Designing a minibinder against Helicobacter dihydroneopterin aldolase

The target was dihydroneopterin aldolase from Helicobacter.

Target sequence: MKIAIVCASELLQKSLEIYLKDYLAPIEACDFVISDYQSCDMKPVCLVGTANAHIKTPFTQESLLANCKVFYATYCAESLPILPPKDSRIFMQIDQLFTQTLEDFRQKLYEILRDGGYNAH

Starting binder: SKIAKRILKEVREAEKEIVKILDKIEEVIDKLGNKEAREIYNEIVLIHANVFEGQYENAGDPSTSEEVKEYKKNALSDLEIFLEFLKSQ

Structure prediction before any mutation:
């Protein structure tokens, strides 16, 4: 599975590159493109966004990789497209993980600052 | 619309400022070689990416302009604190 990342959002580009580093390929050699807009006519485009997207935000490292594998199987394999799973529990798990990650980040940041002797907000 | 295009530009500029400080943080982390700091950095990038996808989606709403300004202010403050802490290590 070879992926090219072409996003207009620099933060999205950066995050996708971090978590998909082992799959990165130039657009000429990729199986599909991940993008936040329809950026390419020559390859399948895996859209990232809040609506009408193959990878819905917010995503985690785990949901990102899972959705990439589903997209690859659906649009890059010689089989008929499989409908993505429709399960509200999955979306609730993603929302909970995002909220928990934000709280965990703040907590880890304060622990680092406390250990370093800073008392900042 | 013209208003949405202006707000989209504001969101992109705020994103650029956050990326600029994230790049500085990454440079310090690379020197430290600390795996825990790298994981925290990766989570920070993901959190901001997810938030900004929402800001881009809502660029048609005039309230997004004030929301992104406040978000940027708070994010830059937190990131500067993190950067200064890492530099002290």
């Amino acid at each position: 599975m070879k992926i090219a990342i072409v996003c207009a959002s620099e933060l999205l580009q950066k995050s996708l590159e971090i978590y998909l580093k082992d799959y990165l390929a130039p657009i000429e050699a990729c199986d599909f493109v991940i993008s936040d807009y329809q950026s390419c006519d020559m390859k399948p485009v895996c859209l990232v966004g809040t609506a009408n997207a193959h990878i819905k935000t917010p995503f985690t490292q785990e949901s990102l990789l899972a959705n990439c594998k589903v997209f690859y199987a659906t649009y890059c394999a010689e089989s008929l497209p499989i409908l993505p799973p429709k399960d509200s529990r999955i979306f609730m798990q993603i929302d909970q993980l995002f909220t928990q990650t934000l709280e965990d980040f703040r907590q880890k940041l304060y622990e680092i600052l406390r250990d370093g002797g800073y008392n900042a907000h | 619309s013209k208003i949405a295009k202006r707000i989209l530009k504001e969101v992109r500029e705020a994103e650029k400022e956050i990326v600029k400080i994230l790049d500085k943080i990454e440079e310090v982390i690379d020197k430290l070689g600390n795996k825990e700091a790298r994981e925290i950095y990766n989570e920070i990038v993901l959190i901001h990416a997810n938030v900004f996808e929402g800001q881009y989606e809502n660029a048609g709403d005039p309230s997004t302009s004030e929301e992104v300004k406040e978000y940027k202010k708070n994010a830059l403050s937190d990131l500067e604190i993190f950067l200064e802490f890492l530099k002290s290590q």

Every structure and binding outcome described here came from computational prediction rather than measurement.

The first round changed the binder's glutamate 26 to tyrosine, in helix 1, and asparagine 42 to leucine, in helix 2. Glu26 had formed a salt bridge with target Lys14, while Asn42 touched target Ile18 and hydrogen-bonded through its backbone to Tyr19. The pair was predicted to be very harmful. No reliable complex emerged, leaving the cause uncertain.

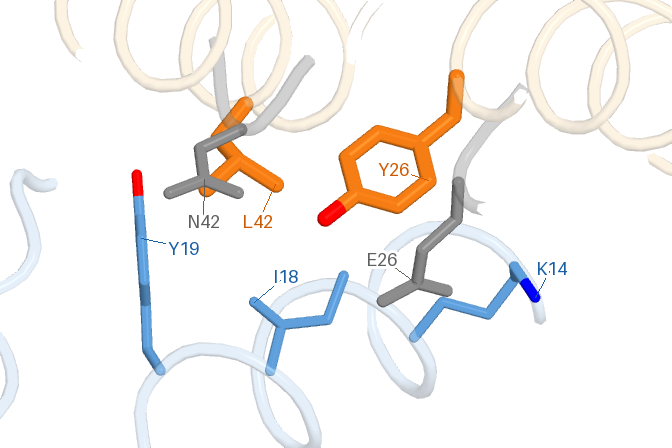
Glutamate 26 to tyrosine and asparagine 42 to leucine, with old side chains gray, new ones orange, and target Lys14, Ile18 and Tyr19 blue. Dashes in these pictures mark polar contacts in a single prediction; the description keeps to bonds found in a majority of the models.

Round two, again from the starting design, took asparagine 42 to tyrosine, beside target Ile18, and serine 88 to aspartate, off the interface in helix 3. This was expected to reduce affinity. Tyr42 kept the old contacts and Asp88 made none, so the contacts offered no explanation.

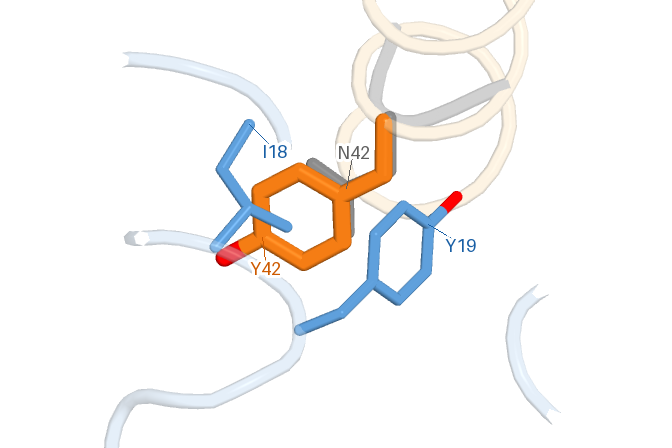
Asparagine 42 to tyrosine, with target Ile18 and Tyr19.

Round three changed glutamate 43 to tryptophan and glutamate 53 to leucine, both in helix 2. Glu43 had grazed target Tyr19 and Thr101; Glu53 lay against target Thr57, near the like-charged Asp36. The substitutions were predicted to be harmless but no improvement, and the starting design remained the incumbent. Trp43 hardly engaged, while Leu53 added target Leu12, a nonpolar match that brought no net gain here.

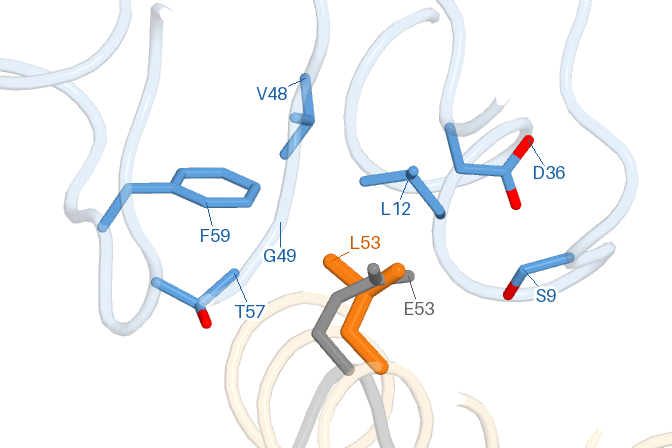
Glutamate 53 to leucine, with target Leu12, Asp36 and Thr57.

In round four came glutamate 15 to glutamine and isoleucine 40 to leucine. From helix 1, Glu15 had hydrogen-bonded to target Ser9 and the backbone of Glu10 and Leu11; from helix 2, Ile40 touched target Phe105. Affinity was expected to fall. Gln15 kept the serine bond but lost the backbone bonds, and Leu40 shifted to target Lys108. A carboxylate probably better suited the exposed backbone amides at the start of that target helix.

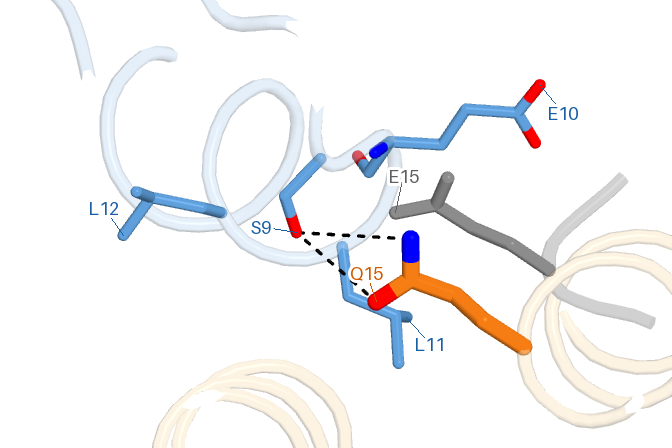
Glutamate 15 to glutamine, with target Ser9, Glu10 and Leu11.

Round five combined tyrosine 41 to phenylalanine with glutamate 43 to tryptophan. Tyr41 had only brushed target Lys14 and Ile18, and Glu43 target Tyr19 and Thr101. The combination was predicted to be harmful, and the binder could not be placed with confidence. Trp43 had been tolerated earlier, casting some suspicion on the lost hydroxyl.

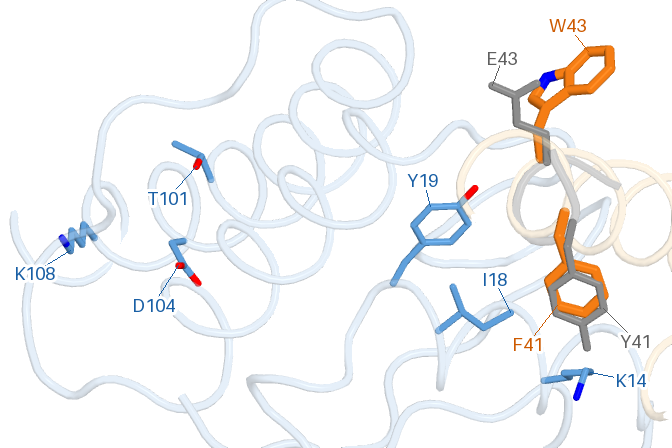
Tyrosine 41 to phenylalanine and glutamate 43 to tryptophan, with target Lys14, Ile18, Tyr19 and Thr101.

Round six changed valine 45 to tyrosine and glutamate 53 to methionine. Val45 had rested on target Lys14, Ser15 and Ile18, and Glu53 on target Thr57. Expected affinity hardly moved, so the incumbent stayed. Tyr45 met target Leu11 and Lys14, and Met53 reached target Leu12; gains and losses in packing may have cancelled.

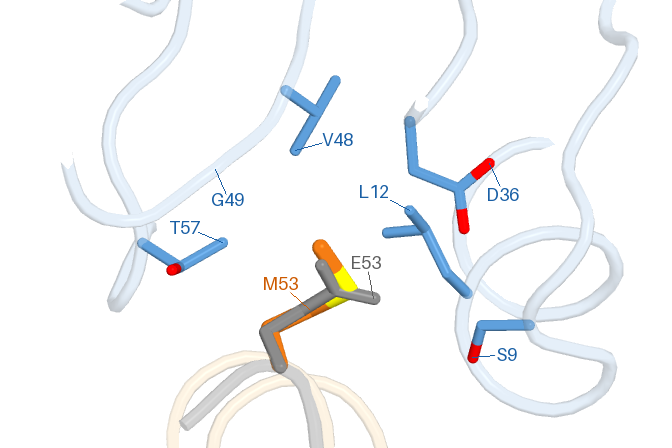
Glutamate 53 to methionine, with target Leu12, Asp36 and Thr57.

Round seven took glutamate 15 to tyrosine, at the hydrogen bonds around target Ser9, and asparagine 50 to aspartate. Asn50, in helix 2, had touched target Pro58 and bonded to the backbone of Phe59. A large reduction in affinity was expected. There was no dependable pose, though losing the Glu15 carboxylate was again a plausible contributor.

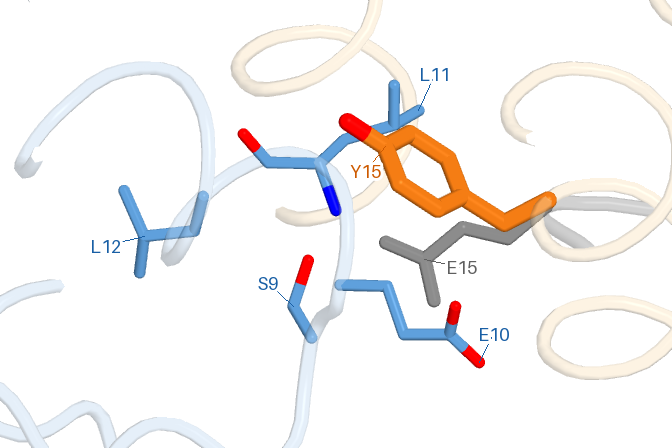
Glutamate 15 to tyrosine, overlaid on the earlier pose, with target Ser9, Glu10 and Leu11.

Round eight paired isoleucine 40 to valine with aspartate 78 to isoleucine. Ile40 had leaned on target Phe105, while Asp78, in helix 3, skimmed target Leu109. Together they were predicted to be harmful. The resulting complex was too uncertain to show why.

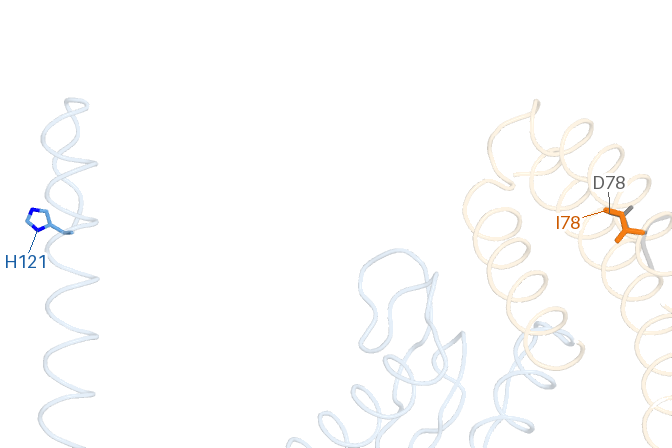
Aspartate 78 to isoleucine, with target His121.

Round nine repeated asparagine 42 to tyrosine, beside target Ile18 and Tyr19, adding valine 51 to phenylalanine at a position without steady target contact. This was expected to reduce affinity sharply, and no trustworthy pose emerged. The drop exceeded that in round two, hinting that binder position 51 accommodated bulk poorly.

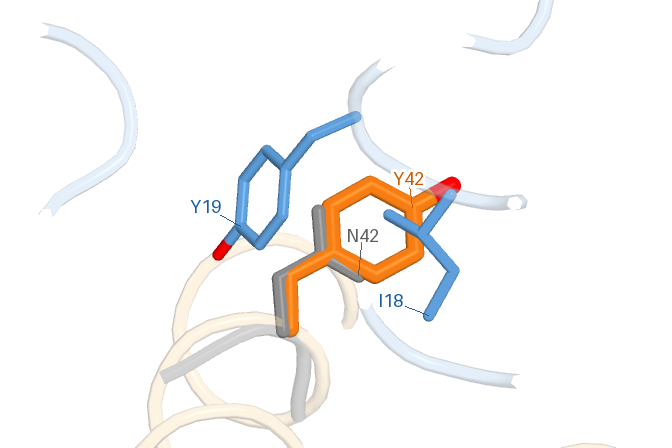
Asparagine 42 to tyrosine, with target Ile18 and Tyr19.

Round ten changed asparagine 50 to phenylalanine and glutamate 53 to isoleucine. Asn50 had contacted target Pro58 and Phe59, and Glu53 sat by target Thr57 and Asp36. The pair was predicted to be helpful, and this design became the incumbent. Phe50 gave up a hydrogen bond but spread across target Thr57, Pro58 and Phe59, while Ile53 met target Leu12. Nonpolar packing and relief of charge repulsion probably contributed. Earlier nonpolar replacements of Glu53 had brought no gain, pointing toward Phe50, although neither substitution was tested alone.

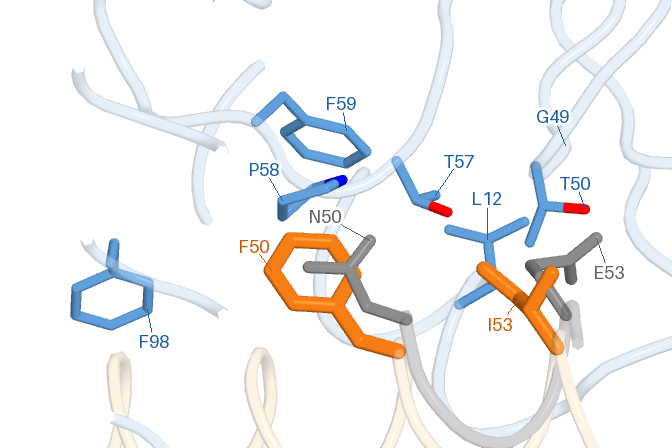
Asparagine 50 to phenylalanine and glutamate 53 to isoleucine, with target Leu12, Thr57, Pro58 and Phe59.

On that background, round eleven changed asparagine 74 to isoleucine and aspartate 78 to alanine, both in helix 3. Asn74 had grazed target Arg106, with which Asp78 now formed a salt bridge. Lower affinity was expected. Ile74 settled against the arginine while Ala78 scarcely reached it, suggesting that packing did not repay the lost charge pair.

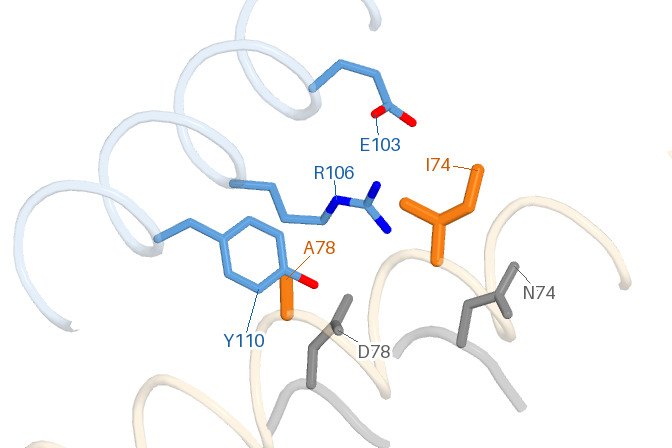
Asparagine 74 to isoleucine and aspartate 78 to alanine, with target Glu103, Arg106 and Tyr110.

Round twelve took valine 45 to alanine and phenylalanine 85 to methionine. Val45 had covered target Lys14, Ser15 and Ile18; Phe85, in helix 3, had no steady partner in this incumbent. The change was predicted to be harmful. Met85 stayed unengaged and Ala45 merely brushed target Ser15, probably being too small to fill the space.

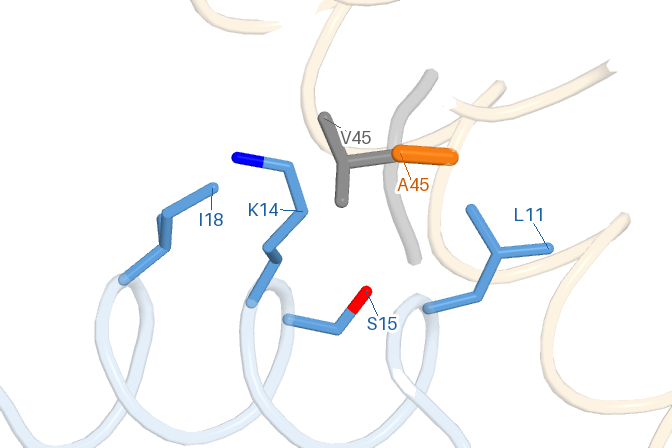
Valine 45 to alanine, with target Lys14, Ser15 and Ile18.

Round thirteen brought lysine 16 to glutamine and glutamate 57 to valine. Lys16 had lightly touched target Glu10, while Glu57, in helix 2, hydrogen-bonded to both side chain and backbone of target Thr50. These substitutions were expected to reduce affinity. Gln16 gained a hydrogen bond to target Glu10, but nonpolar Val57 could not hold the threonine, likely the greater effect.

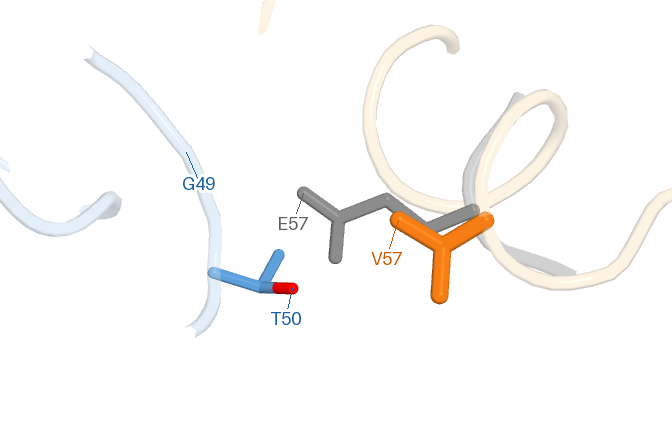
Glutamate 57 to valine, with target Gly49 and Thr50.

Round fourteen changed asparagine 34 to aspartate, in a loop off the interface, and aspartate 78 to leucine, at the salt bridge with target Arg106. The result was predicted to be harmful. Leu78 lay against target Arg106, Leu109 and Tyr110, yet added packing again seemed a poor replacement for aspartate.

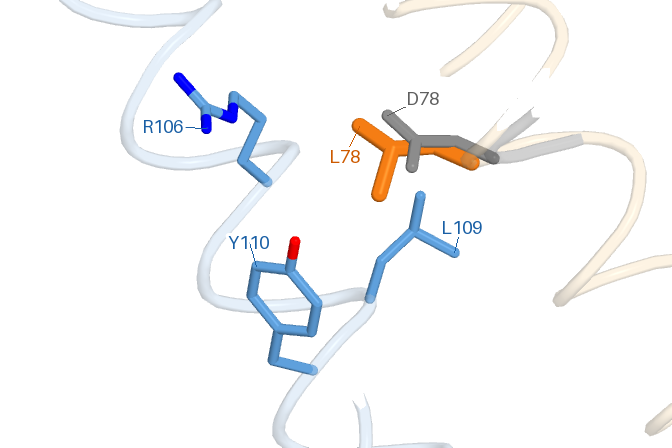
Aspartate 78 to leucine, with target Arg106, Leu109 and Tyr110.

Round fifteen took isoleucine 47 to leucine, in helix 2, and glutamine 89 to serine, at the binder's tail. Neither residue had steadily touched the target. The pair was predicted to be harmless, without benefit, and was not kept. The replacements likewise made no lasting contacts.

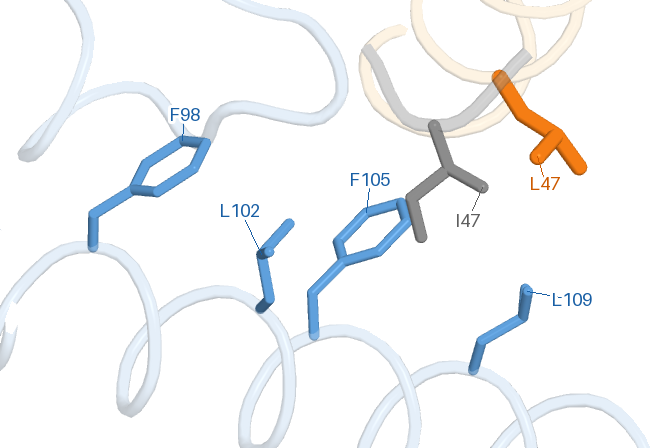
Isoleucine 47 to leucine, with target Phe98, Leu102 and Phe105.

Round sixteen changed leucine 46 to valine and isoleucine 47 to lysine. Leu46 had pressed on target Tyr19 and Phe59, while Ile47 had no steady partner. This was expected to enhance affinity, and both substitutions entered the incumbent. Val46 nestled against target Ser15 and Tyr19, and Lys47 remained unengaged. The smaller valine may have fitted that target helix better, though its effect was not isolated. The gain came even as binder Glu26 and Tyr41 let go of target Lys14.

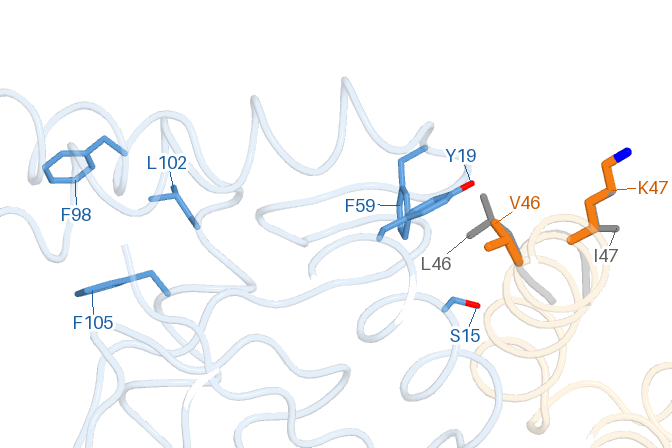
Leucine 46 to valine and isoleucine 47 to lysine, with target Ser15, Tyr19, Phe59 and Phe105.

Round seventeen combined asparagine 34 to serine, in the loop, with serine 77 to lysine, in helix 3, both without steady target contact. Affinity was expected to stay about level, and the incumbent stood. Neither new side chain engaged the target.

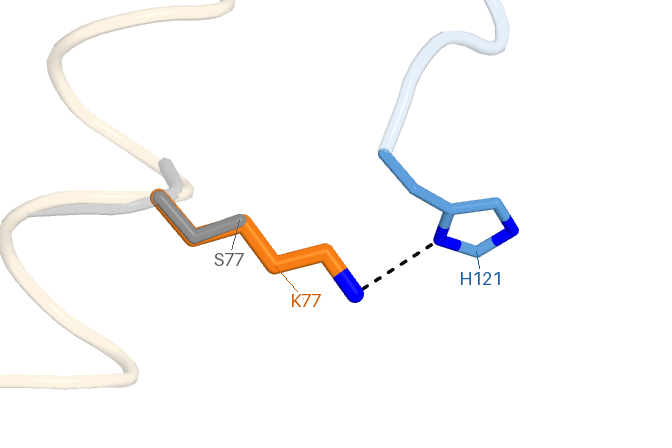
Serine 77 to lysine, with the old binder overlaid on the new pose and target His121 shown.

Round eighteen changed valine 46 to histidine and glycine 54 to asparagine. Val46 had touched target Ser15 and Tyr19, and Gly54 had grazed target Thr50. The pair was predicted to be severely harmful. His46 hydrogen-bonded to target Ser15 and Tyr19, while Asn54 found no partner. Burying a larger, polar ring may have cost more than those bonds returned, though Asn54 could have shared the blame.

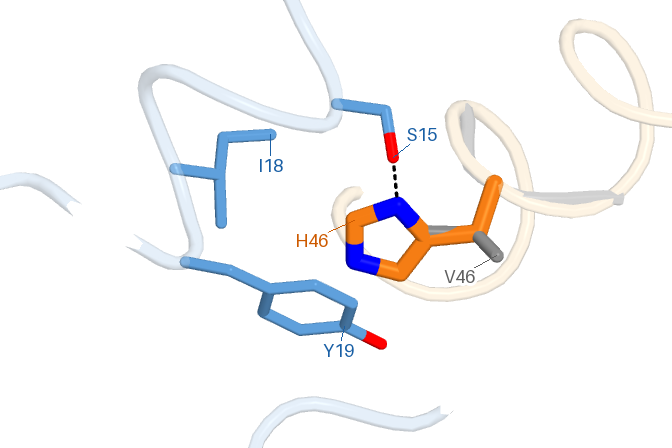
Valine 46 to histidine, with the old binder overlaid on the new pose and target Ser15, Ile18 and Tyr19 shown.

The best design overall came from round sixteen. It carried Val46, Lys47, Phe50 and Ile53, had a confidently modelled interface, and was predicted to bind far better than the start.

Final binder: SKIAKRILKEVREAEKEIVKILDKIEEVIDKLGNKEAREIYNEIVVKHAFVFIGQYENAGDPSTSEEVKEYKKNALSDLEIFLEFLKSQ

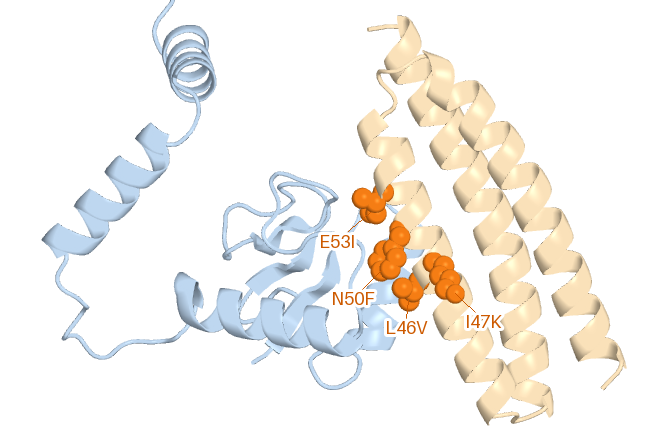
The final complex, with the target pale blue, the binder pale orange and the substituted side chains as orange spheres.

The predictions favored an interface carried by binder helices 1 and 2, with Ile18, Val19, His48, Ala49 and Phe52 surrounding target Leu11. They favored compact nonpolar side chains at binder positions 45 and 46, against the target helix from Lys14 to Tyr19, and an aromatic ring at 50, over target Thr57 to Phe59, together with an aliphatic residue at 53, beside target Leu12. Acidic binder residues supplied the polar anchors: Glu15 at target Ser9 and the adjoining backbone, Asp23 at target Lys14, and Glu57 at target Thr50.

Because substitutions came in pairs, the cautions remained tentative. The predictions disfavored replacing binder Glu15, Asn42 or Glu57, and also Asp78, although it was not among the final contacts. They also disfavored alanine at binder position 45, histidine at 46 and bulk at 51. New contacts alone were no assurance of higher predicted affinity.